A binder for this phage tail protein faces two kinds of chemistry at one site. The target's strands expose hydrophobic side chains among charged ones, while its neighbouring loops offer polar groups and open backbone. A 70-residue minibinder must cover the first kind of surface without stranding hydrogen-bonding groups on the second.

Target sequence: MYKIIISVNNNEEVWTLPHCPPDFPIPQPEQHHETYEGLSRDYRRIGPLGLRHMEWTALLPVHRYPFMPSEASADGWAYVDFFDRWRDKKMPFRLIVLDSKGAARLNMPVTVNSFDVTVRKNGDLEYSIAVTEYRFIT

Starting binder: SVEEQIERIRKLAPGLSEEDIAEVRKILEKMAKSGMNVSGFSLKEIISILEALGLDPKVVEQLREALRNQ

All structures and effects on binding described here come from computer prediction, not from laboratory measurement. Each trial alters the running best, which at first is the starting binder.

## Trial 1: position 52

Q: What happens on changing the binder's Ala52 to Asp, in helix 3?

A: The variant is far inferior by the score. Ala52 rests against target Ile96, whereas the Asp variant cannot be placed reliably. A carboxylate beside that hydrocarbon would probably shed water without finding a polar partner.

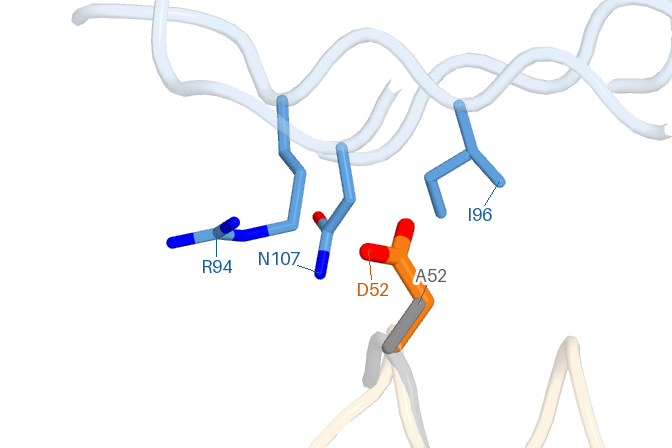
Ala52 to Asp, laid onto the earlier pose, with the old side chain gray, the new one orange, and target Arg94, Ile96 and Asn107 blue. Only one of the repeated predictions is pictured each time, with dashes for its possible hydrogen bonds; the description keeps to bonds found in a majority of the models.

## Trial 2: position 31

Q: How does Met31 to Tyr, in helix 2, fare?

A: By the score, it is far inferior. Met31 lies against target Val14, and with Tyr no dependable complex is predicted. A rigid ring may not fit where a flexible chain does.

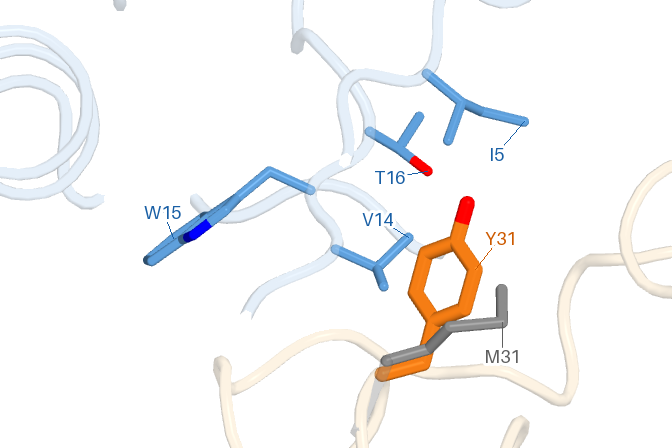
Met31 to Tyr, with target Ile5, Val14, Trp15 and Thr16.

## Trial 3: positions 40 and 45

Q: What follows from Gly40 to Pro, in the loop before helix 3, plus Glu45 to Asp, within that helix?

A: The pair is inferior by the score. Gly40 only grazes the target, while Pro presses on target Ser70. Asp45 keeps the salt bridge to target Lys3 but loses Glu's packing against Lys3 and Leu98, and binder Ile49 also leaves Leu98. Either the stiffer loop or the shorter acid could be responsible.

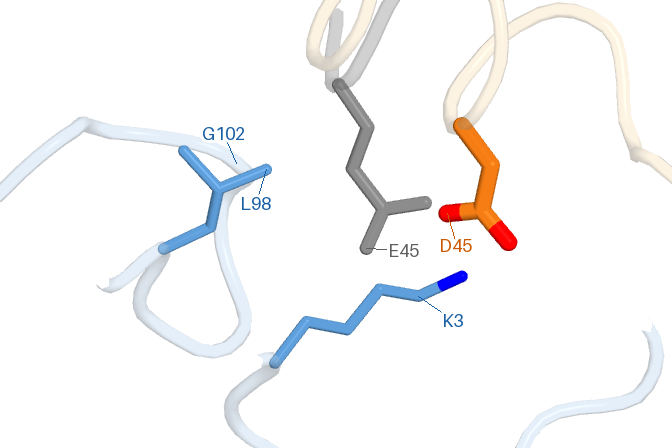
Glu45 to Asp, with target Lys3, Leu98 and Gly102.

## Trial 4: position 41

Q: What does Phe41 to Val do in the same loop?

A: It is superior by the score and becomes the running best. Phe touches target Lys3, Ile5 and Glu71; Val keeps only Glu71, and binder Glu45 loses its salt bridge. However, the backbones of binder Gly40 and Ala52 gain hydrogen bonds to target Ser70 and Asn107, respectively. Removing the ring plausibly lets the binder settle closer.

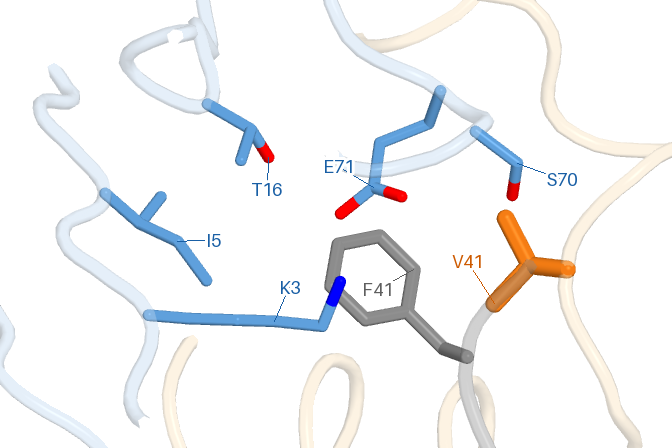
Phe41 to Val, with target Lys3, Ile5, Ser70 and Glu71.

## Trial 5: position 34

Q: What is the effect of Ser34 to Tyr, in the loop just after helix 2?

A: The two designs are about level by the score, so Ser stays. Tyr retains contact with target Trp15 but loses Ser's hydrogen bond to the target Val14 backbone. Binder Asn37 gains bonds to target Ser70 as Gly40 loses one, so gains and losses may cancel.

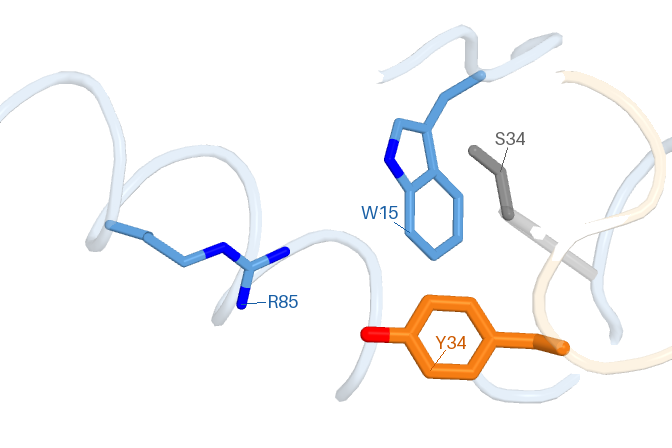
Ser34 to Tyr, the old binder laid onto the new pose, with target Trp15 and Arg85.

## Trial 6: position 52

Q: How does Ala52 to Phe compare with the running best?

A: This swap is far inferior by the score. Ala contacts target Ile96 and bonds through its backbone to Asn107; Phe leaves the binding geometry uncertain. Since both a charged and a hydrophobic replacement fare badly, space is probably limiting.

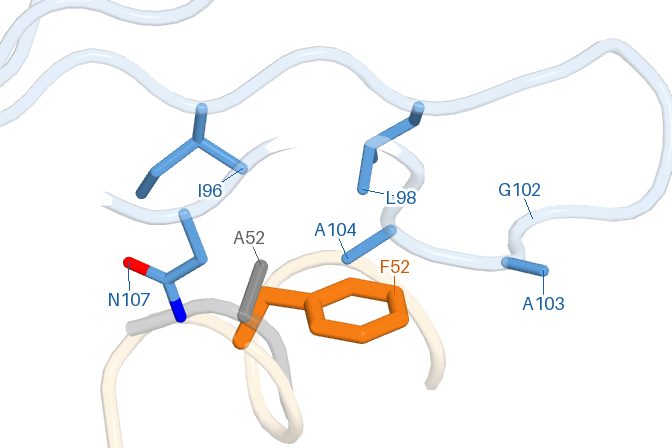
Ala52 to Phe, with target Ile96, Leu98 and Asn107.

## Trial 7: positions 31 and 53

Q: What comes of Met31 to Phe together with Leu53 to Asp, in helix 3?

A: The score rates the pair far inferior. Both original residues touch target Val14, and Leu53 also packs against and backbone-bonds to target Asn11. No trustworthy arrangement emerges for the variant. Crowding by the ring and burial of the charge are both plausible, and cannot be separated here.

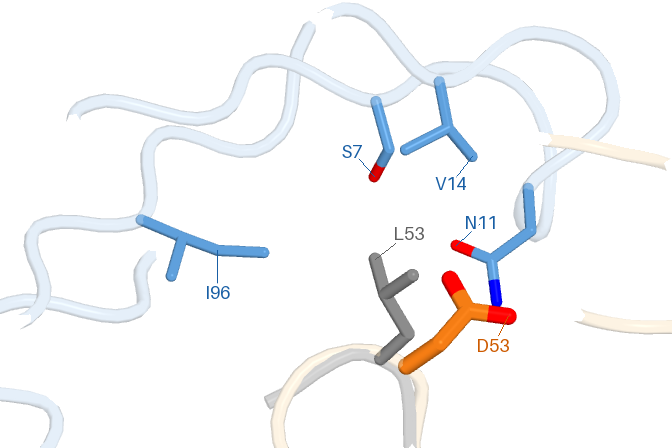
Leu53 to Asp, laid onto the earlier pose, with target Asn11, Val14 and Ile96.

## Trial 8: positions 36 and 52

Q: What about Met36 to Trp, in the loop, with Ala52 to Tyr?

A: The result is far inferior by the score. Met36 lies across target Trp15, Thr16 and Glu71, and Ala52 sits on Ile96, but the variant has no reliable docking. Tyr may crowd the site as Phe seems to, leaving Trp's own effect unknown.

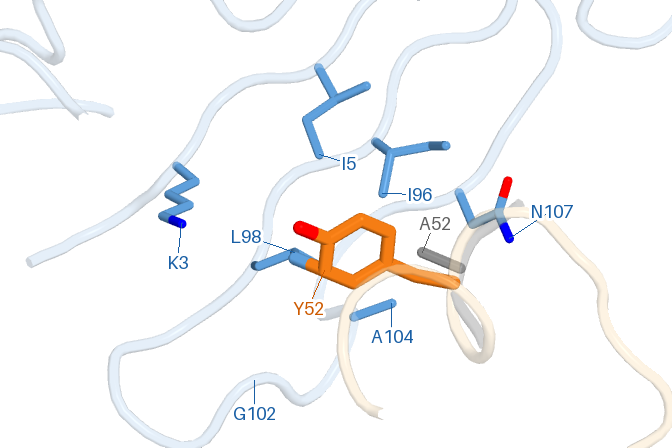
Ala52 to Tyr, with target Ile96, Leu98 and Asn107.

## Trial 9: position 36

Q: Where does Met36 to Ser leave the design?

A: Superior by the score, it is carried forward alongside Val41. Ser trades Met's packing on target Trp15, Thr16 and Glu71 for a hydrogen bond to Arg64 and a backbone-to-backbone bond with Glu71. Binder Asn37 also gains backbone bonds to target Ser70. A small polar residue seems to let the two loops pair more closely.

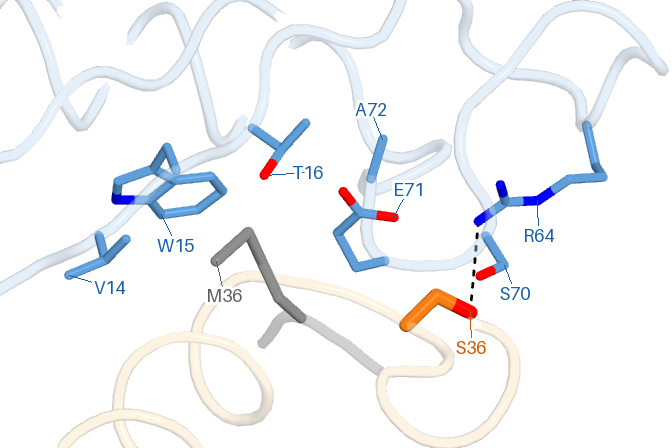
Met36 to Ser, with target Trp15, Thr16, Arg64, Ser70 and Glu71.

## Trial 10: positions 34 and 35

Q: How does the loop respond to Ser34 to Pro and Gly35 to Gln?

A: The pair is superior by the score, and both swaps join the running best. Pro34 gives up Ser's contacts with target Val14 and Trp15, and its backbone bonds to Ser73. Where Gly hardly engages, Gln35 packs against target Ala74 and makes backbone bonds to Ala74 and Arg64. Binder Lys33 takes over the Trp15 contact and the bond to the Val14 backbone. Pro and Gln both restrict the backbone more than their predecessors and may steady this arrangement, but neither earns the credit alone.

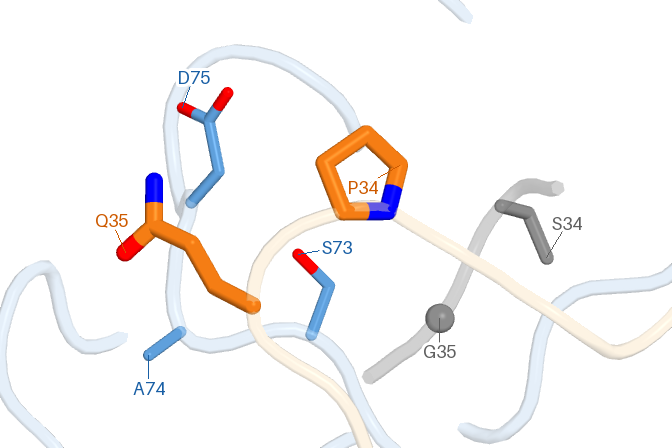
Ser34 to Pro and Gly35 to Gln, the old binder laid onto the new pose, with target Ser73, Ala74 and Asp75.

## Trial 11: positions 33 and 41

Q: What do the loop swaps Lys33 to Met and Val41 to Ser produce?

A: Together they are far inferior by the score. Met still touches target Trp15 but cannot supply Lys's hydrogen bond to the Val14 backbone. Ser41 hydrogen-bonds to target Glu71, replacing Val's packing there and its backbone bond to Ser70. Either loss could matter.

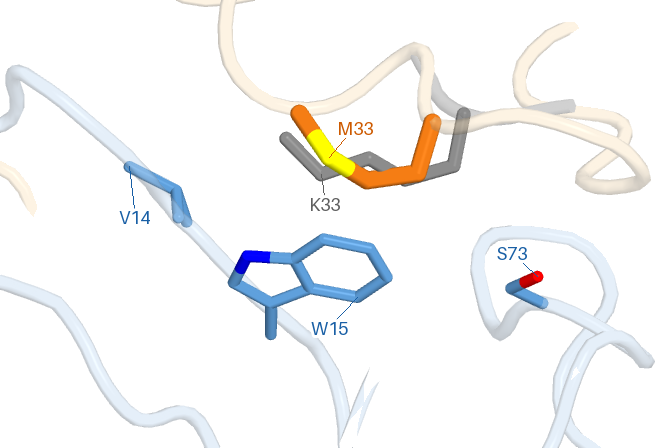
Lys33 to Met, with target Val14, Trp15 and Ser73.

## Trial 12: position 30

Q: What does Lys30 to Asn do in helix 2?

A: By the score it is roughly equivalent, and Lys remains. Lys packs against target Glu12 and Val14. Asn keeps the Glu12 contact and hydrogen-bonds with the backbone of Asn11 and Val14, while binder Glu45 loses its salt bridge. Polar bonds apparently can stand in for some packing here.

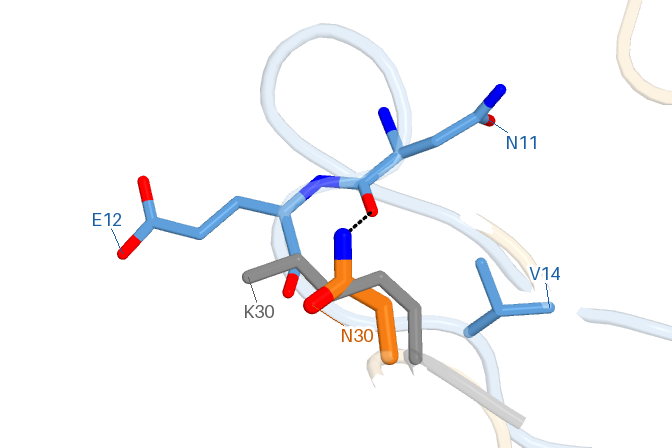
Lys30 to Asn, with target Asn11, Glu12 and Val14.

## Trial 13: position 53

Q: How does Leu53 to Met perform?

A: It proves inferior by the score. Met preserves contact with target Val14 and Ile96 and the backbone bond to Asn11, but no longer packs against Asn11. An unbranched chain may fill this hollow less snugly.

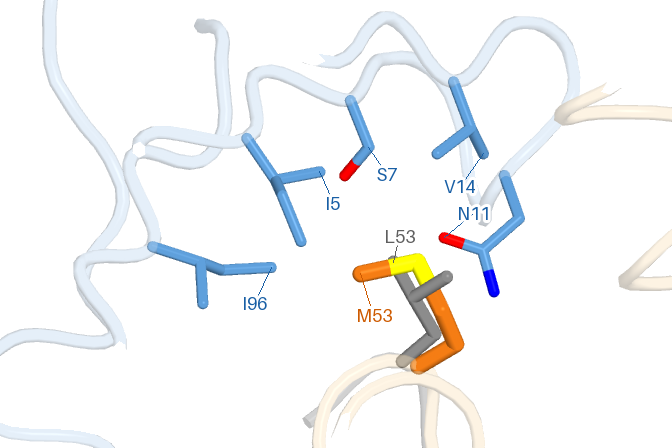
Leu53 to Met, with target Asn11, Val14 and Ile96.

## Trial 14: positions 38 and 53

Q: What results from Val38 to Ile, in the loop, with Leu53 to Ile?

A: The score puts the pair about even with the running best, and neither is kept. Residue 38 only brushes the target in either form. Ile53 loses target Ile96 but retains Val14 and both contacts with Asn11. This fits a preference for branching, though the second swap clouds the comparison.

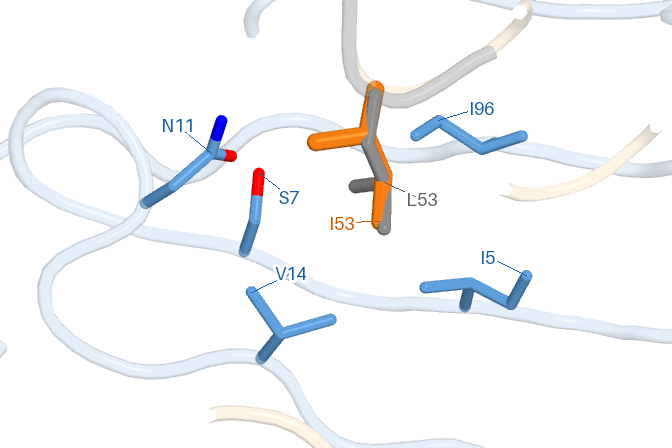
Leu53 to Ile, with target Asn11, Val14 and Ile96.

## Trial 15: position 45

Q: What is the outcome of Glu45 to Pro, early in helix 3?

A: It is comparable by the score, and Glu stays. The salt bridge to target Lys3, present again in the running best, disappears, and Pro makes no lasting contact. That ion pair likely contributes little, and a helix's first turn often tolerates proline.

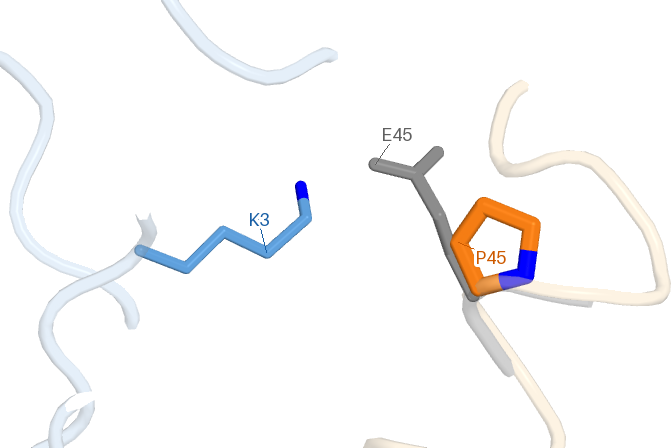
Glu45 to Pro, with target Lys3.

## Trial 16: positions 45 and 53

Q: How do Glu45 to Ala and Leu53 to Gly fare together?

A: They are far inferior by the score, and the complex cannot be modelled with confidence. Ala removes the acid that pairs with target Lys3; Gly removes the side chain covering Asn11, Val14 and Ile96. Since trial 15 tolerates losing the acid, Gly53 is the likelier cause.

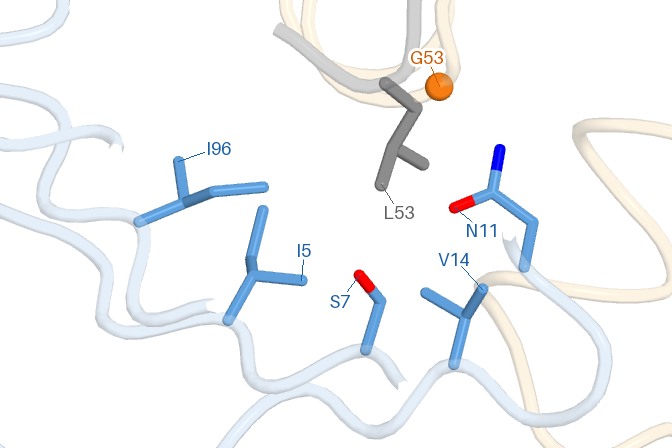
Leu53 to Gly, laid onto the earlier pose, with target Asn11, Val14 and Ile96.

## Trial 17: position 35

Q: What happens with Gln35 to Ile in the loop?

A: By the score, the swap is far inferior. Ile keeps the backbone bond to target Arg64 but loses both contacts with Ala74. Binder Pro34 and Val41 also lose their bonds to target Ser73 and Ser70. Branching next to the backbone may distort the loop.

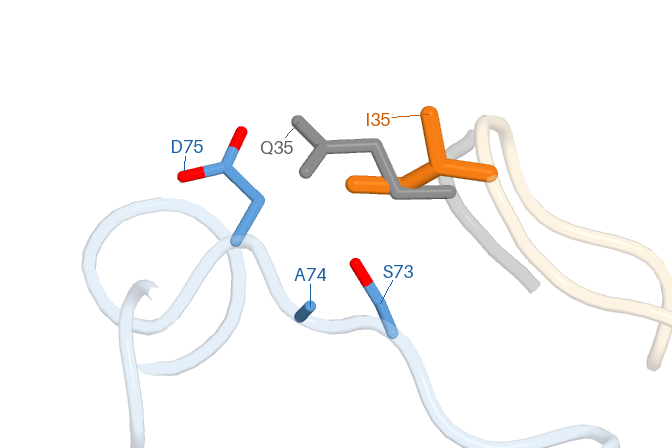
Gln35 to Ile, with target Ser73, Ala74 and Asp75.

## Trial 18: position 33

Q: What does Lys33 to Phe do?

A: This variant ranks far inferior by the score. Phe packs against target Val14 and Trp15 but has no donor for the Val14 backbone. Added hydrophobic contact apparently cannot replace Lys's hydrogen bond.

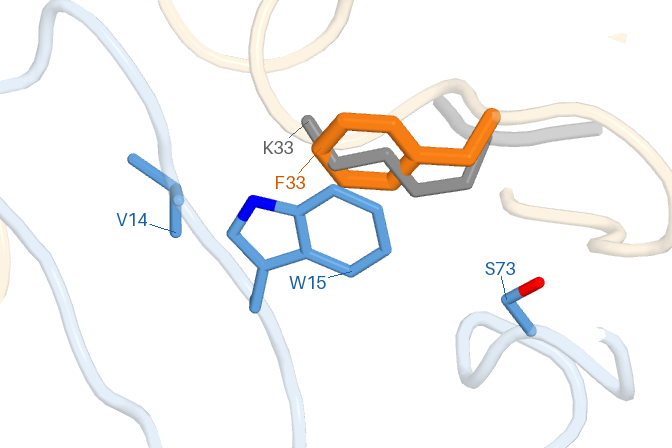
Lys33 to Phe, with target Val14, Trp15 and Ser73.

## Trial 19: position 33

Q: How does Lys33 to Glu compare?

A: It is far inferior by the score. Glu loses the bond to the target Val14 backbone and scarcely reaches Trp15, while binder Pro34 and Gln35 lose their bonds to target Ser73 and Ala74. Like Met and Phe, it lacks a side-chain donor, which suggests that Lys's amine anchors the loop.

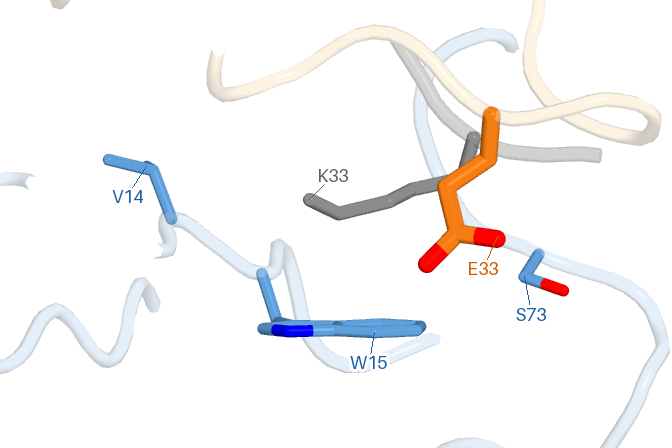
Lys33 to Glu, with target Val14, Trp15 and Ser73.

## What the target wants

The overall best is the design from trial 10, carrying Ser34 to Pro, Gly35 to Gln, Met36 to Ser and Phe41 to Val. It is far superior to the start by the score, and its interface is predicted with confidence.

Final binder: SVEEQIERIRKLAPGLSEEDIAEVRKILEKMAKPQSNVSGVSLKEIISILEALGLDPKVVEQLREALRNQ

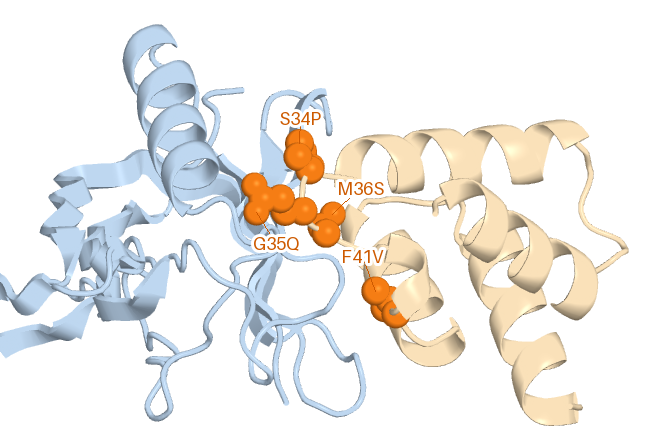
The whole final complex, target pale blue and binder pale orange, with side chains that differ from the start as orange spheres.

Against the target's strands, the predictions favor closely fitting aliphatic side chains: Met at binder position 31 on target Val14, small Ala at 52 on Ile96, and branched Leu, or perhaps Ile, at 53 between Asn11, Val14 and Ile96.

Against the target's loops, they favor backbone hydrogen bonds to Arg64, Ser70, Ser73 and Ala74, supported by the binder's Pro34 and Gln35 together, a small polar Ser36 and a compact Val41. Binder Lys33 appears central, donating to the target Val14 backbone while lying along Trp15. Binder positions 30 and 45 are more forgiving.

The predictions disfavor rings at binder positions 31, 41 and 52, an acid at 52, Ile at 35, and any side chain at 33 that cannot donate a hydrogen bond. At 53 they disfavor Met and, judging only from paired swaps, probably Asp and Gly as well.